Nanobody variants against a Lacticaseibacillus YbhB/YbcL protein

How does a binder cover nonpolar side chains while satisfying the charged and polar groups beside them? That is the problem at this site on the YbhB/YbcL family Raf kinase inhibitor-like protein of Lacticaseibacillus, where valine, methionine and tyrosine mix with arginine, histidine and aspartate.

Target sequence: MSSLLVSSPDFRDGHTMRYANSAWGGDQSPEIHVMGIPARTATMAVTMVDADVLGHRTLPHWVIWNIDPRDRIPSHILPGAHVNEIAGAIQGDVLGRHGYRGPKPTWLRRVTHHYVFTVYALDTRLPLPSGASYHDFMRSIHGHVLRYGSLTGLFSPANK

Starting nanobody: QVQLVESGGSLVQPGGSLRLSCAASGRTSDIFSVGWFRQAPGKEREFVAAIDLFLGDTNYADSAKGRFTLSRDNTKNTVYLQMNSLKPDDTAVYYCAASDIPILSTRPSRYHYWGQGTQVTVSS

Backbone model:
Amino acid sequence: MSSLLVSSPDFRDGHTMRYANSAWGGDQSPEIHVMGIPARTATMAVTMVDADVLGHRTLPHWVIWNIDPRDRIPSHILPGAHVNEIAGAIQGDVLGRHGYRGPKPTWLRRVTHHYVFTVYALDTRLPLPSGASYHDFMRSIHGHVLRYGSLTGLFSPANK
Amino acid sequence: QVQLVESGGSLVQPGGSLRLSCAASGRTSDIFSVGWFRQAPGKEREFVAAIDLFLGDTNYADSAKGRFTLSRDNTKNTVYLQMNSLKPDDTAVYYCAASDIPILSTRPSRYHYWGQGTQVTVSS
Repeated sequence: MSSLLVSSPDFRDGHTMRYANSAWGGDQSPEIHVMGIPARTATMAVTMVDADVLGHRTLPHWVIWNIDPRDRIPSHILPGAHVNEIAGAIQGDVLGRHGYRGPKPTWLRRVTHHYVFTVYALDTRLPLPSGASYHDFMRSIHGHVLRYGSLTGLFSPANK
Repeated sequence: QVQLVESGGSLVQPGGSLRLSCAASGRTSDIFSVGWFRQAPGKEREFVAAIDLFLGDTNYADSAKGRFTLSRDNTKNTVYLQMNSLKPDDTAVYYCAASDIPILSTRPSRYHYWGQGTQVTVSS
């Protein structure tokens, strides 16, 4: 099968994310490891969405694009439209901020949410401005995706 | 706002073939995967097959492998399910569903847009 293998030292696929990755732990993006990147990849991108939000179908928590091909995306990418940790990379506007927004536990609701990280290998650099939303990003990659893969983390208010 | 309309369900003899269509309209640029599910009377909704709209990668339920084939026509915003070697156990209402994530999930909860269904009946 032609998919990227996506993993993290912070949590296993289908398992609970670290407290540091949550809003309470400081909104620290996880370290992401990627295998199977096609040789002709021009750039990579990462999205993270909450797949379990009631009243919303999918709630974006992170969009970052124009990452030069690499098998490791470092943890704790700081907020900002331009990404100092990865020259050339851009973070889109999600939940009112250019950057990763972690799971936000609410003790009033005790439902485990699935947070899906998706890594895309793209055949082009995107001309997408930093004000772009998740939706704008998803439209812009149509026809440019060489390969993608995902990693799912869980988070629940009970796990604080 | 995405609307999905299934068509092509009918009565067919065992061993026969049928092609189902799932036509999408509205804000179709928000759709990145399409799944097919089915539900026989008194049973739970069962995964049949899914296709992503980026690469055309597919996931098939064991009951569908080798008999059913997904394809797509992006110019018509339509996904097709070709069903061959049909059996009475394939009798069900078939639903198409769509997600704004390119995930090939077997879980109905991962799909947020649903069609009304089309009846497939395989007479013994």

All structures and outcomes here are computed rather than measured, with binding effects judged from the interfaces of predicted complexes. Numbering runs sequentially along each chain, without an antibody scheme. Each round alters the incumbent, the best design so far, and is compared with it.

1. Q: Binder Phe32, in CDR1, rests against the target's helical Met138. What does Phe32Met do?

A: The calculation disfavors it, and Phe32 stays. No reliable pose emerges, so new contacts are unknown. A flexible methionine may cover this spot less well than a rigid ring.

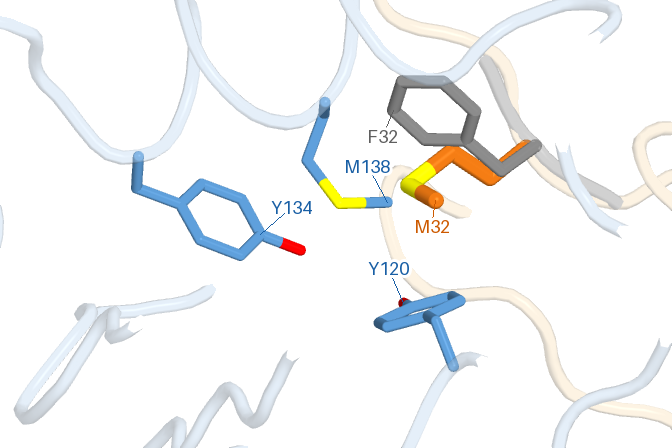
Phe32Met is overlaid on the incumbent's pose near target Tyr120, Tyr134 and Met138, with the old side chain gray, the new one orange and target residues blue. Only one of the repeated predictions is pictured each time, with dashes for its possible hydrogen bonds; the text counts only contacts that most of the models share.

2. Q: Binder Arg27 lies near target Arg139, binder Asp52 hydrogen-bonds to target Tyr148, and binder Pro102 touches target Tyr120 and Tyr148. How do Arg27Leu, Asp52Trp and Pro102Glu fare together?

A: The trio underperforms in silico and is dropped. With an uncertain pose and a change in every CDR, no single change can take the blame.

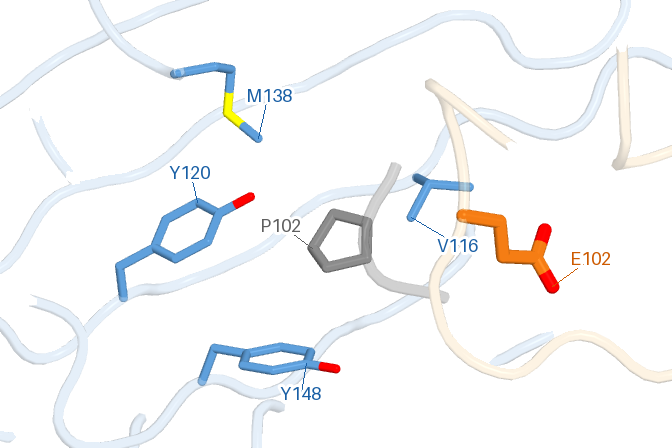
Pro102Glu is overlaid on the incumbent's pose beside target Tyr120, Met138 and Tyr148.

3. Q: What if Phe32Leu puts a branched side chain where the binder's ring meets target Met138?

A: This is predicted to be harmful, and the model cannot place the variant with confidence. Phe32 remains. Since leucine and methionine both fall short, the position probably needs aromatic size or shape as well as nonpolar character.

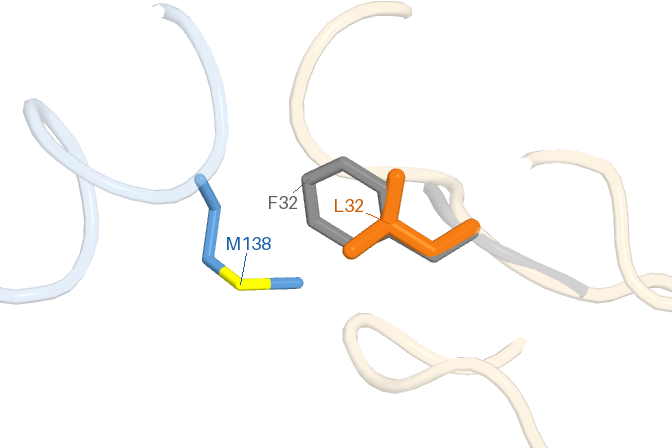
Phe32Leu is superimposed on the incumbent's pose next to target Met138.

4. Q: Binder Pro102, in CDR3, lies against target Tyr120 and Tyr148, and its backbone hydrogen-bonds to the latter. What follows from Pro102Lys?

A: Lysine is disfavored by the calculation, so proline is kept. The pose is unreliable, but burying a charge among these strand tyrosines would plausibly be costly.

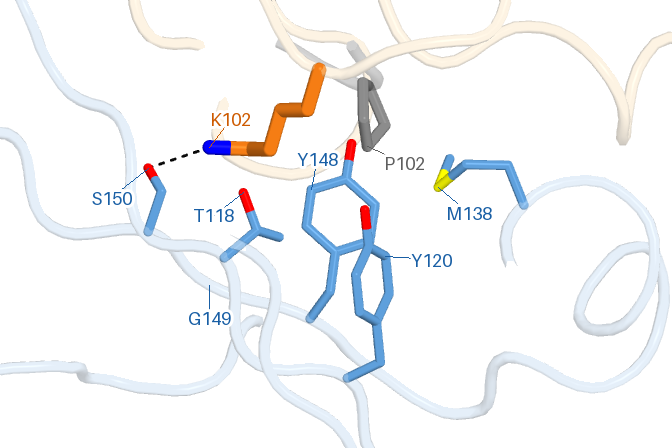
Pro102Lys appears with target Thr118, Tyr120, Met138 and Tyr148.

5. Q: Binder Arg27, in CDR1, sits close to another positive residue, target Arg139. What does Arg27Leu do alone?

A: It is predicted to be deleterious, with no dependable pose, and Arg27 stays. Removing a like charge might have been expected to help, so the contacts do not explain this result.

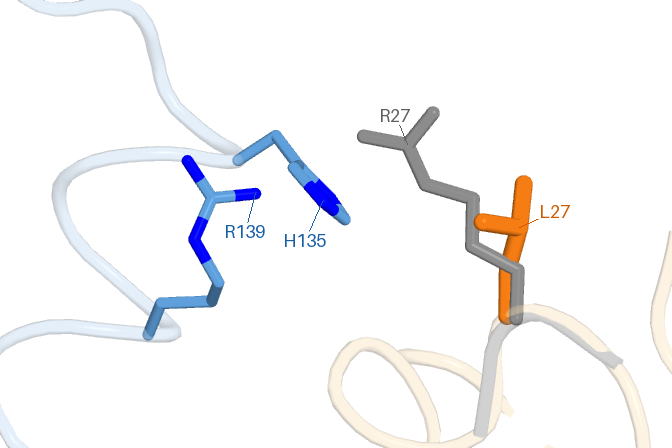
Arg27Leu is laid onto the incumbent's pose near target His135 and Arg139.

6. Q: Binder Asp30 and Asp52 hydrogen-bond to target His135 and Tyr148 respectively, while binder Asp57 only grazes target Ser2. What comes of Asp30Tyr, Asp52Ile and Asp57His?

A: The combination underperforms in silico, and the incumbent stands. Its placement is uncertain. Losing hydrogen bonds or negative charge could matter, but the changes cannot be separated here.

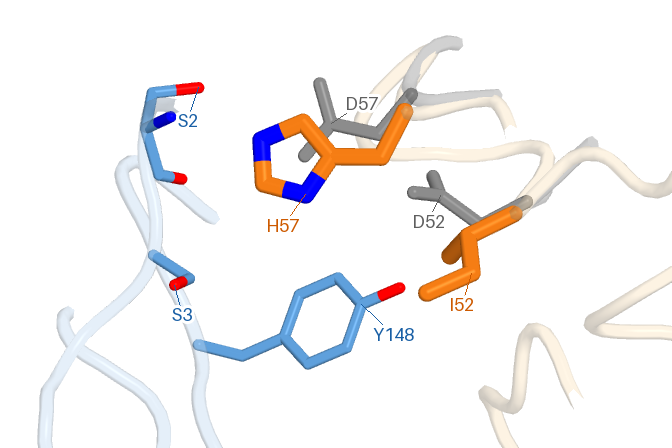
Asp57His and Asp52Ile are overlaid on the incumbent's pose with target Ser2, Ser3 and Tyr148.

7. Q: Binder Asp52, in CDR2, both touches and hydrogen-bonds to target Tyr148. How does Asp52Ile fare by itself?

A: The change is predicted to be harmful and is set aside. No trustworthy pose results. Isoleucine's side chain cannot form a hydrogen bond, which suggests that the polar link to the tyrosine matters.

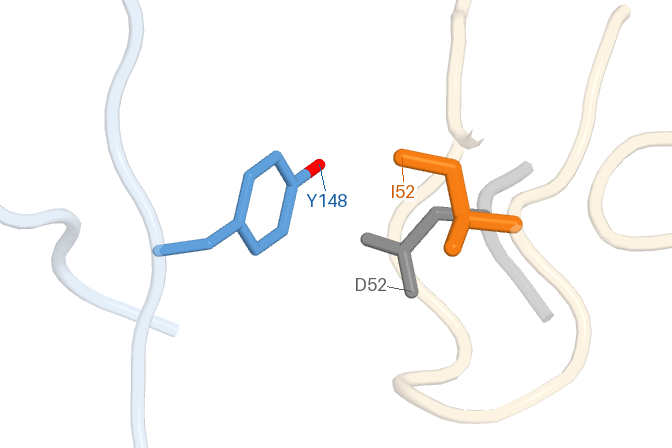
Asp52Ile is shown beside target Tyr148.

8. Q: Pro102Trp offers an aromatic ring where the binder's proline meets target Tyr120 and Tyr148. What is the result?

A: The calculation disfavors tryptophan and settles on no clear arrangement, so Pro102 stays. Aromatic rings can stack, but this space may be too tight for an indole.

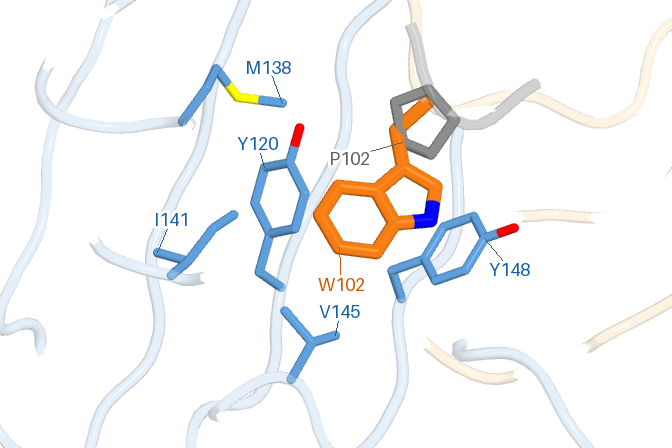
Pro102Trp appears among target Tyr120, Met138, Ile141, Val145 and Tyr148.

9. Q: Binder Leu55, in CDR2, lies along the target strand at Leu146, Arg147 and Tyr148. What happens with Leu55Trp?

A: It underperforms in silico, and leucine is retained. The pose is in doubt, but the larger ring may be unable to sit as closely against the strand.

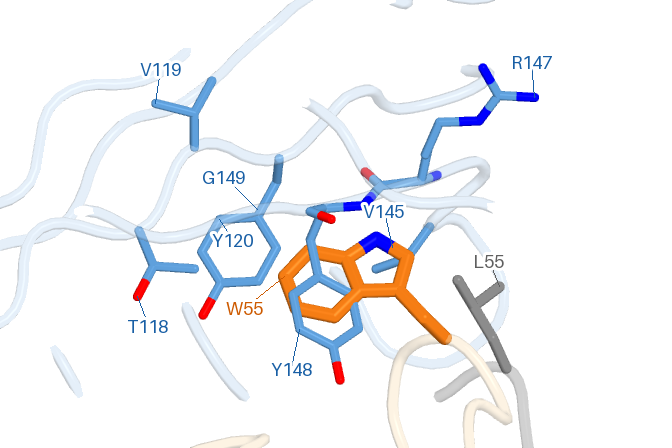
Leu55Trp is superimposed on the incumbent's pose near target Tyr120, Val145, Arg147 and Tyr148.

10. Q: In CDR3, binder Ile101 touches target Val49 and Thr58. Binder Arg110 forms a salt bridge with target Asp52, hydrogen-bonds to target His114 and touches target Ala51, while binder Tyr111 has no consistent partner. What do Ile101Tyr, Arg110Lys and Tyr111Lys do together?

A: They are strongly favored by the calculation, and this variant becomes the incumbent. The pose shifts. Tyr101 meets target Val49 and Val116 and hydrogen-bonds to target Thr118. Lys110 trades the arginine's contacts for a backbone hydrogen bond to target His56. Lys111 lies along the target loop at Val53, Leu54 and Gly55, bonding to the Val53 backbone. Elsewhere, binder Asp30 gains a salt bridge with target Arg57, binder Asp100 bonds to the backbone of target Thr58, and binder Arg27 now neighbors target Arg57 instead of Arg139. Binder Pro102 loses its bond to target Tyr148, and binder His112 leaves target Arg57. A better fit to the loop may explain the gain, though no change is isolated.

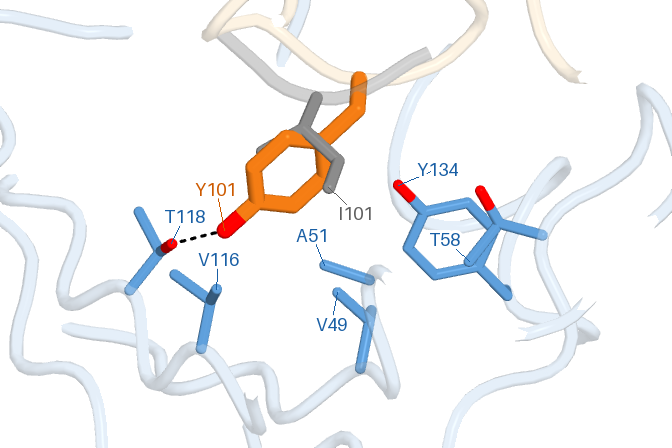
Ile101Tyr is shown with target Val49, Thr58, Val116 and Thr118.

11. Q: Binder Tyr101 now contacts target Val49, Val116 and Thr118, binder Pro102 meets target Met138 and Tyr148, and binder Lys111 holds the target's Val53 loop. What about Tyr101Trp, Pro102Met and Lys111Thr?

A: The set is predicted to be highly deleterious and is discarded. No reliable pose is found. Added bulk at 101 and 102 or shorter reach at 111 could be responsible.

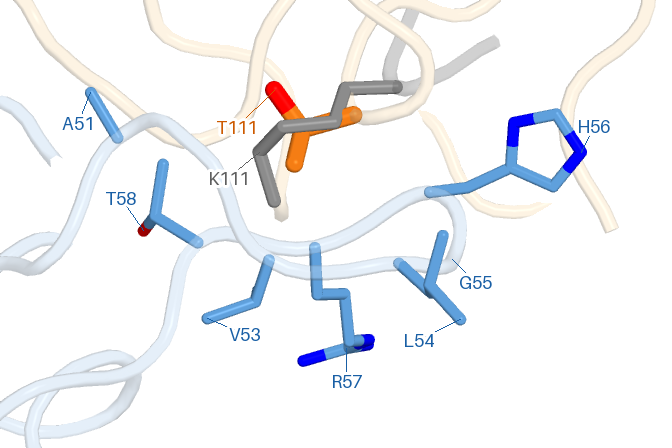
Lys111Thr appears beside target Ala51 and the residues from Val53 to Thr58.

12. Q: With binder Pro102 against target Met138 and Tyr148, what does Pro102Val do?

A: Valine outperforms proline in silico and is carried forward. It touches target Tyr148, while the Met138 contact and binder Lys110's backbone bond to target His56 disappear. These contacts do not explain the gain. Perhaps valine stays compact enough to fit while freeing the backbone from proline's ring.

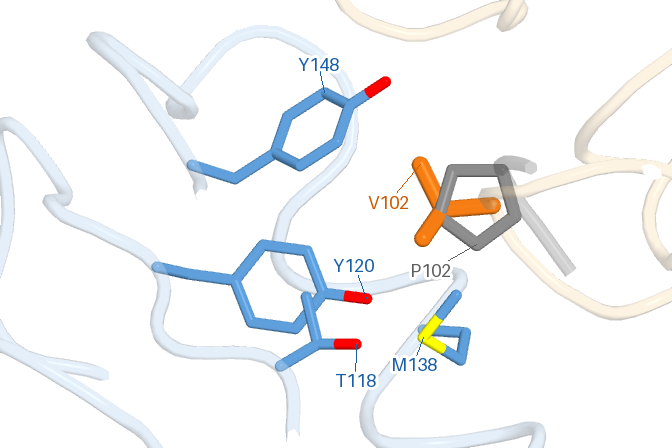
Pro102Val is shown with target Thr118, Tyr120, Met138 and Tyr148.

13. Q: Binder Val102 rests on target Tyr148. How does Val102Trp fare in this setting?

A: It is heavily disfavored by the calculation, and Val102 stays. The variant has no dependable placement. As in round 8, the likely reason is too much bulk for the space.

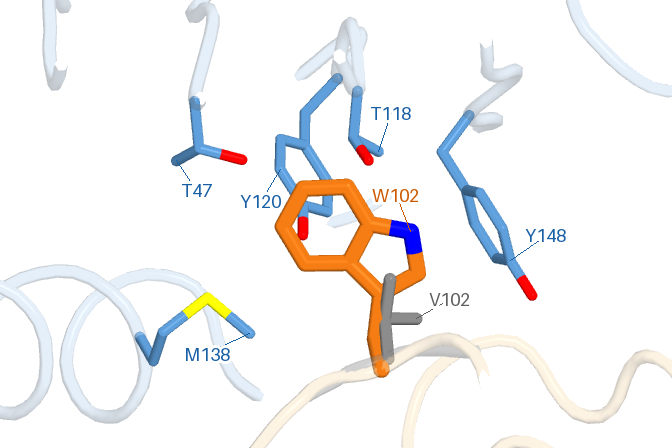
Val102Trp is overlaid on the incumbent's pose near target Thr118, Tyr120, Met138 and Tyr148.

14. Q: Binder Tyr101 touches target Val49 and Val116 and hydrogen-bonds to target Thr118. What happens when Tyr101Ile restores the starting residue?

A: The change is predicted to be beneficial and joins the incumbent. Ile101 keeps only the Val49 contact, and binder Lys111 gains packing against target Thr58. A smaller nonpolar side chain may let CDR3 settle more comfortably. The tyrosine is dispensable here, which suggests that round 10 owes its gain to one or both lysine changes.

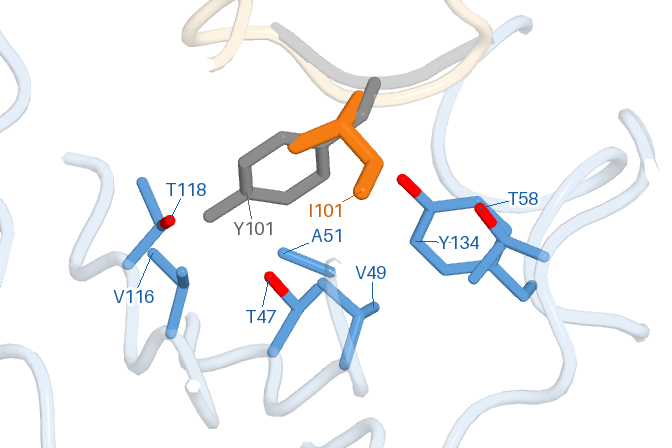
Tyr101Ile appears with target Val49, Thr58, Val116 and Thr118.

15. Q: Binder Arg27 now lies near the like charge of target Arg57. What does Arg27Phe bring?

A: It underperforms badly in silico, with no clear pose, so arginine remains. Both nonpolar replacements tried here lose, and the contacts again offer no explanation.

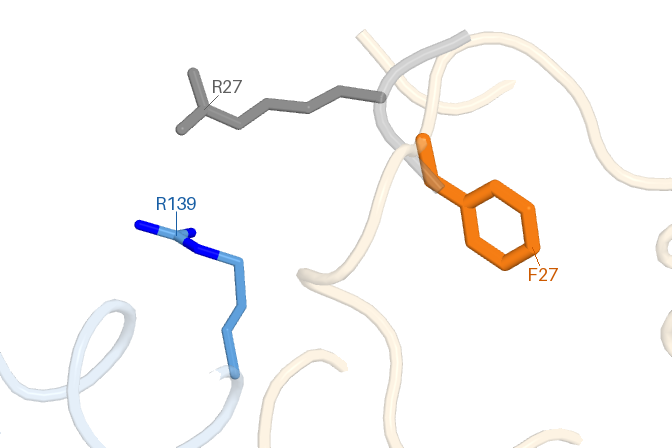
Arg27Phe is laid onto the incumbent's pose beside target Arg139.

16. Q: Binder Phe54, in CDR2, nestles among target Met138, Ile141, His142 and Val145. What is the effect of Phe54Asn?

A: It is predicted to be very harmful, and Phe54 is kept. Although the pose is uncertain, a small polar amide probably cannot replace the ring on this largely nonpolar patch.

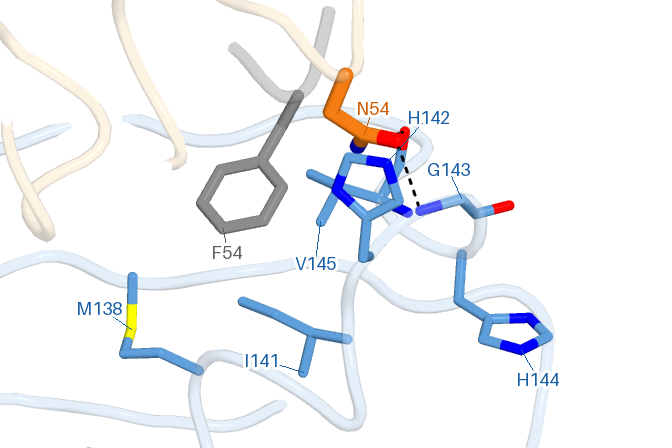
Phe54Asn is shown with target Met138, Ile141, His142 and Val145.

17. Q: Binder Asp30 forms salt bridges with target Arg57 and Arg139. Binder Asp100 hydrogen-bonds to target Thr58, Tyr134 and His135, and binder Lys111 to target His56 and Thr58. How do Asp30Ser, Asp100Asn and Lys111Tyr fare?

A: The calculation strongly disfavors them, leaving the incumbent in place. No reliable complex emerges. Removing these charges plausibly disrupts the polar network around the target loop, but each change's share is unknown.

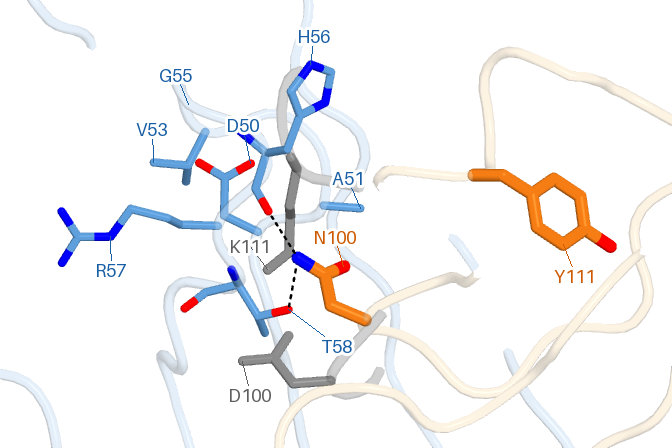
Asp100Asn and Lys111Tyr appear with target Val53, His56, Arg57 and Thr58.

The best design overall is the incumbent from round 14. It differs from the start by Pro102Val, Arg110Lys and Tyr111Lys, far outperforms it in silico, and has a confidently predicted interface.

Final sequence: QVQLVESGGSLVQPGGSLRLSCAASGRTSDIFSVGWFRQAPGKEREFVAAIDLFLGDTNYADSAKGRFTLSRDNTKNTVYLQMNSLKPDDTAVYYCAASDIVILSTRPSKKHYWGQGTQVTVSS

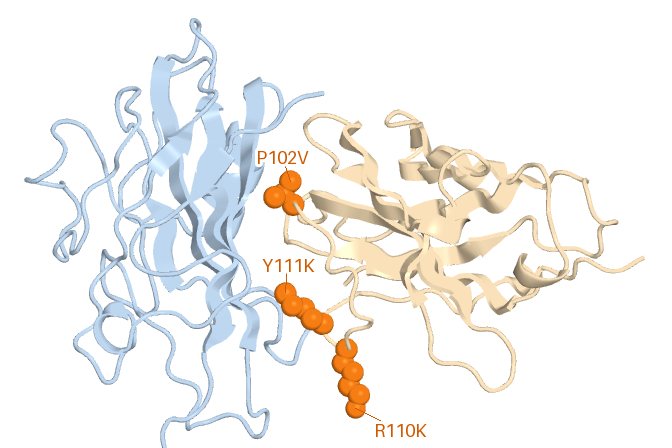
The whole final complex shows the target in pale blue and the binder in pale orange, with side chains that differ from the start as orange spheres.

Against this target, the predictions favor a closely fitted nonpolar center. Aromatic rings at binder positions 32 and 54 cover the target helix around Met138, and binder Leu55 follows the neighboring strand. Modest aliphatic side chains suit CDR3, with Ile101 on target Val49 and Val102 against target Tyr120 and Tyr148. That last tyrosine also meets binder Ile103 and hydrogen-bonds to binder Asp52.

Around this center, the favored design is polar. Binder Asp30 pairs with target Arg57 and Arg139, while binder Asp100 and Lys111 hydrogen-bond to the loop around target Thr58, although these positions are varied only in combinations. Binder Arg107, never varied, pairs with target Asp52.

The predictions argue against tryptophan at binder positions 55 and 102, lysine at 102, giving up either phenylalanine ring, and trading binder Asp52 for isoleucine. They also favor keeping Arg27 over a nonpolar replacement, despite the like charge nearby.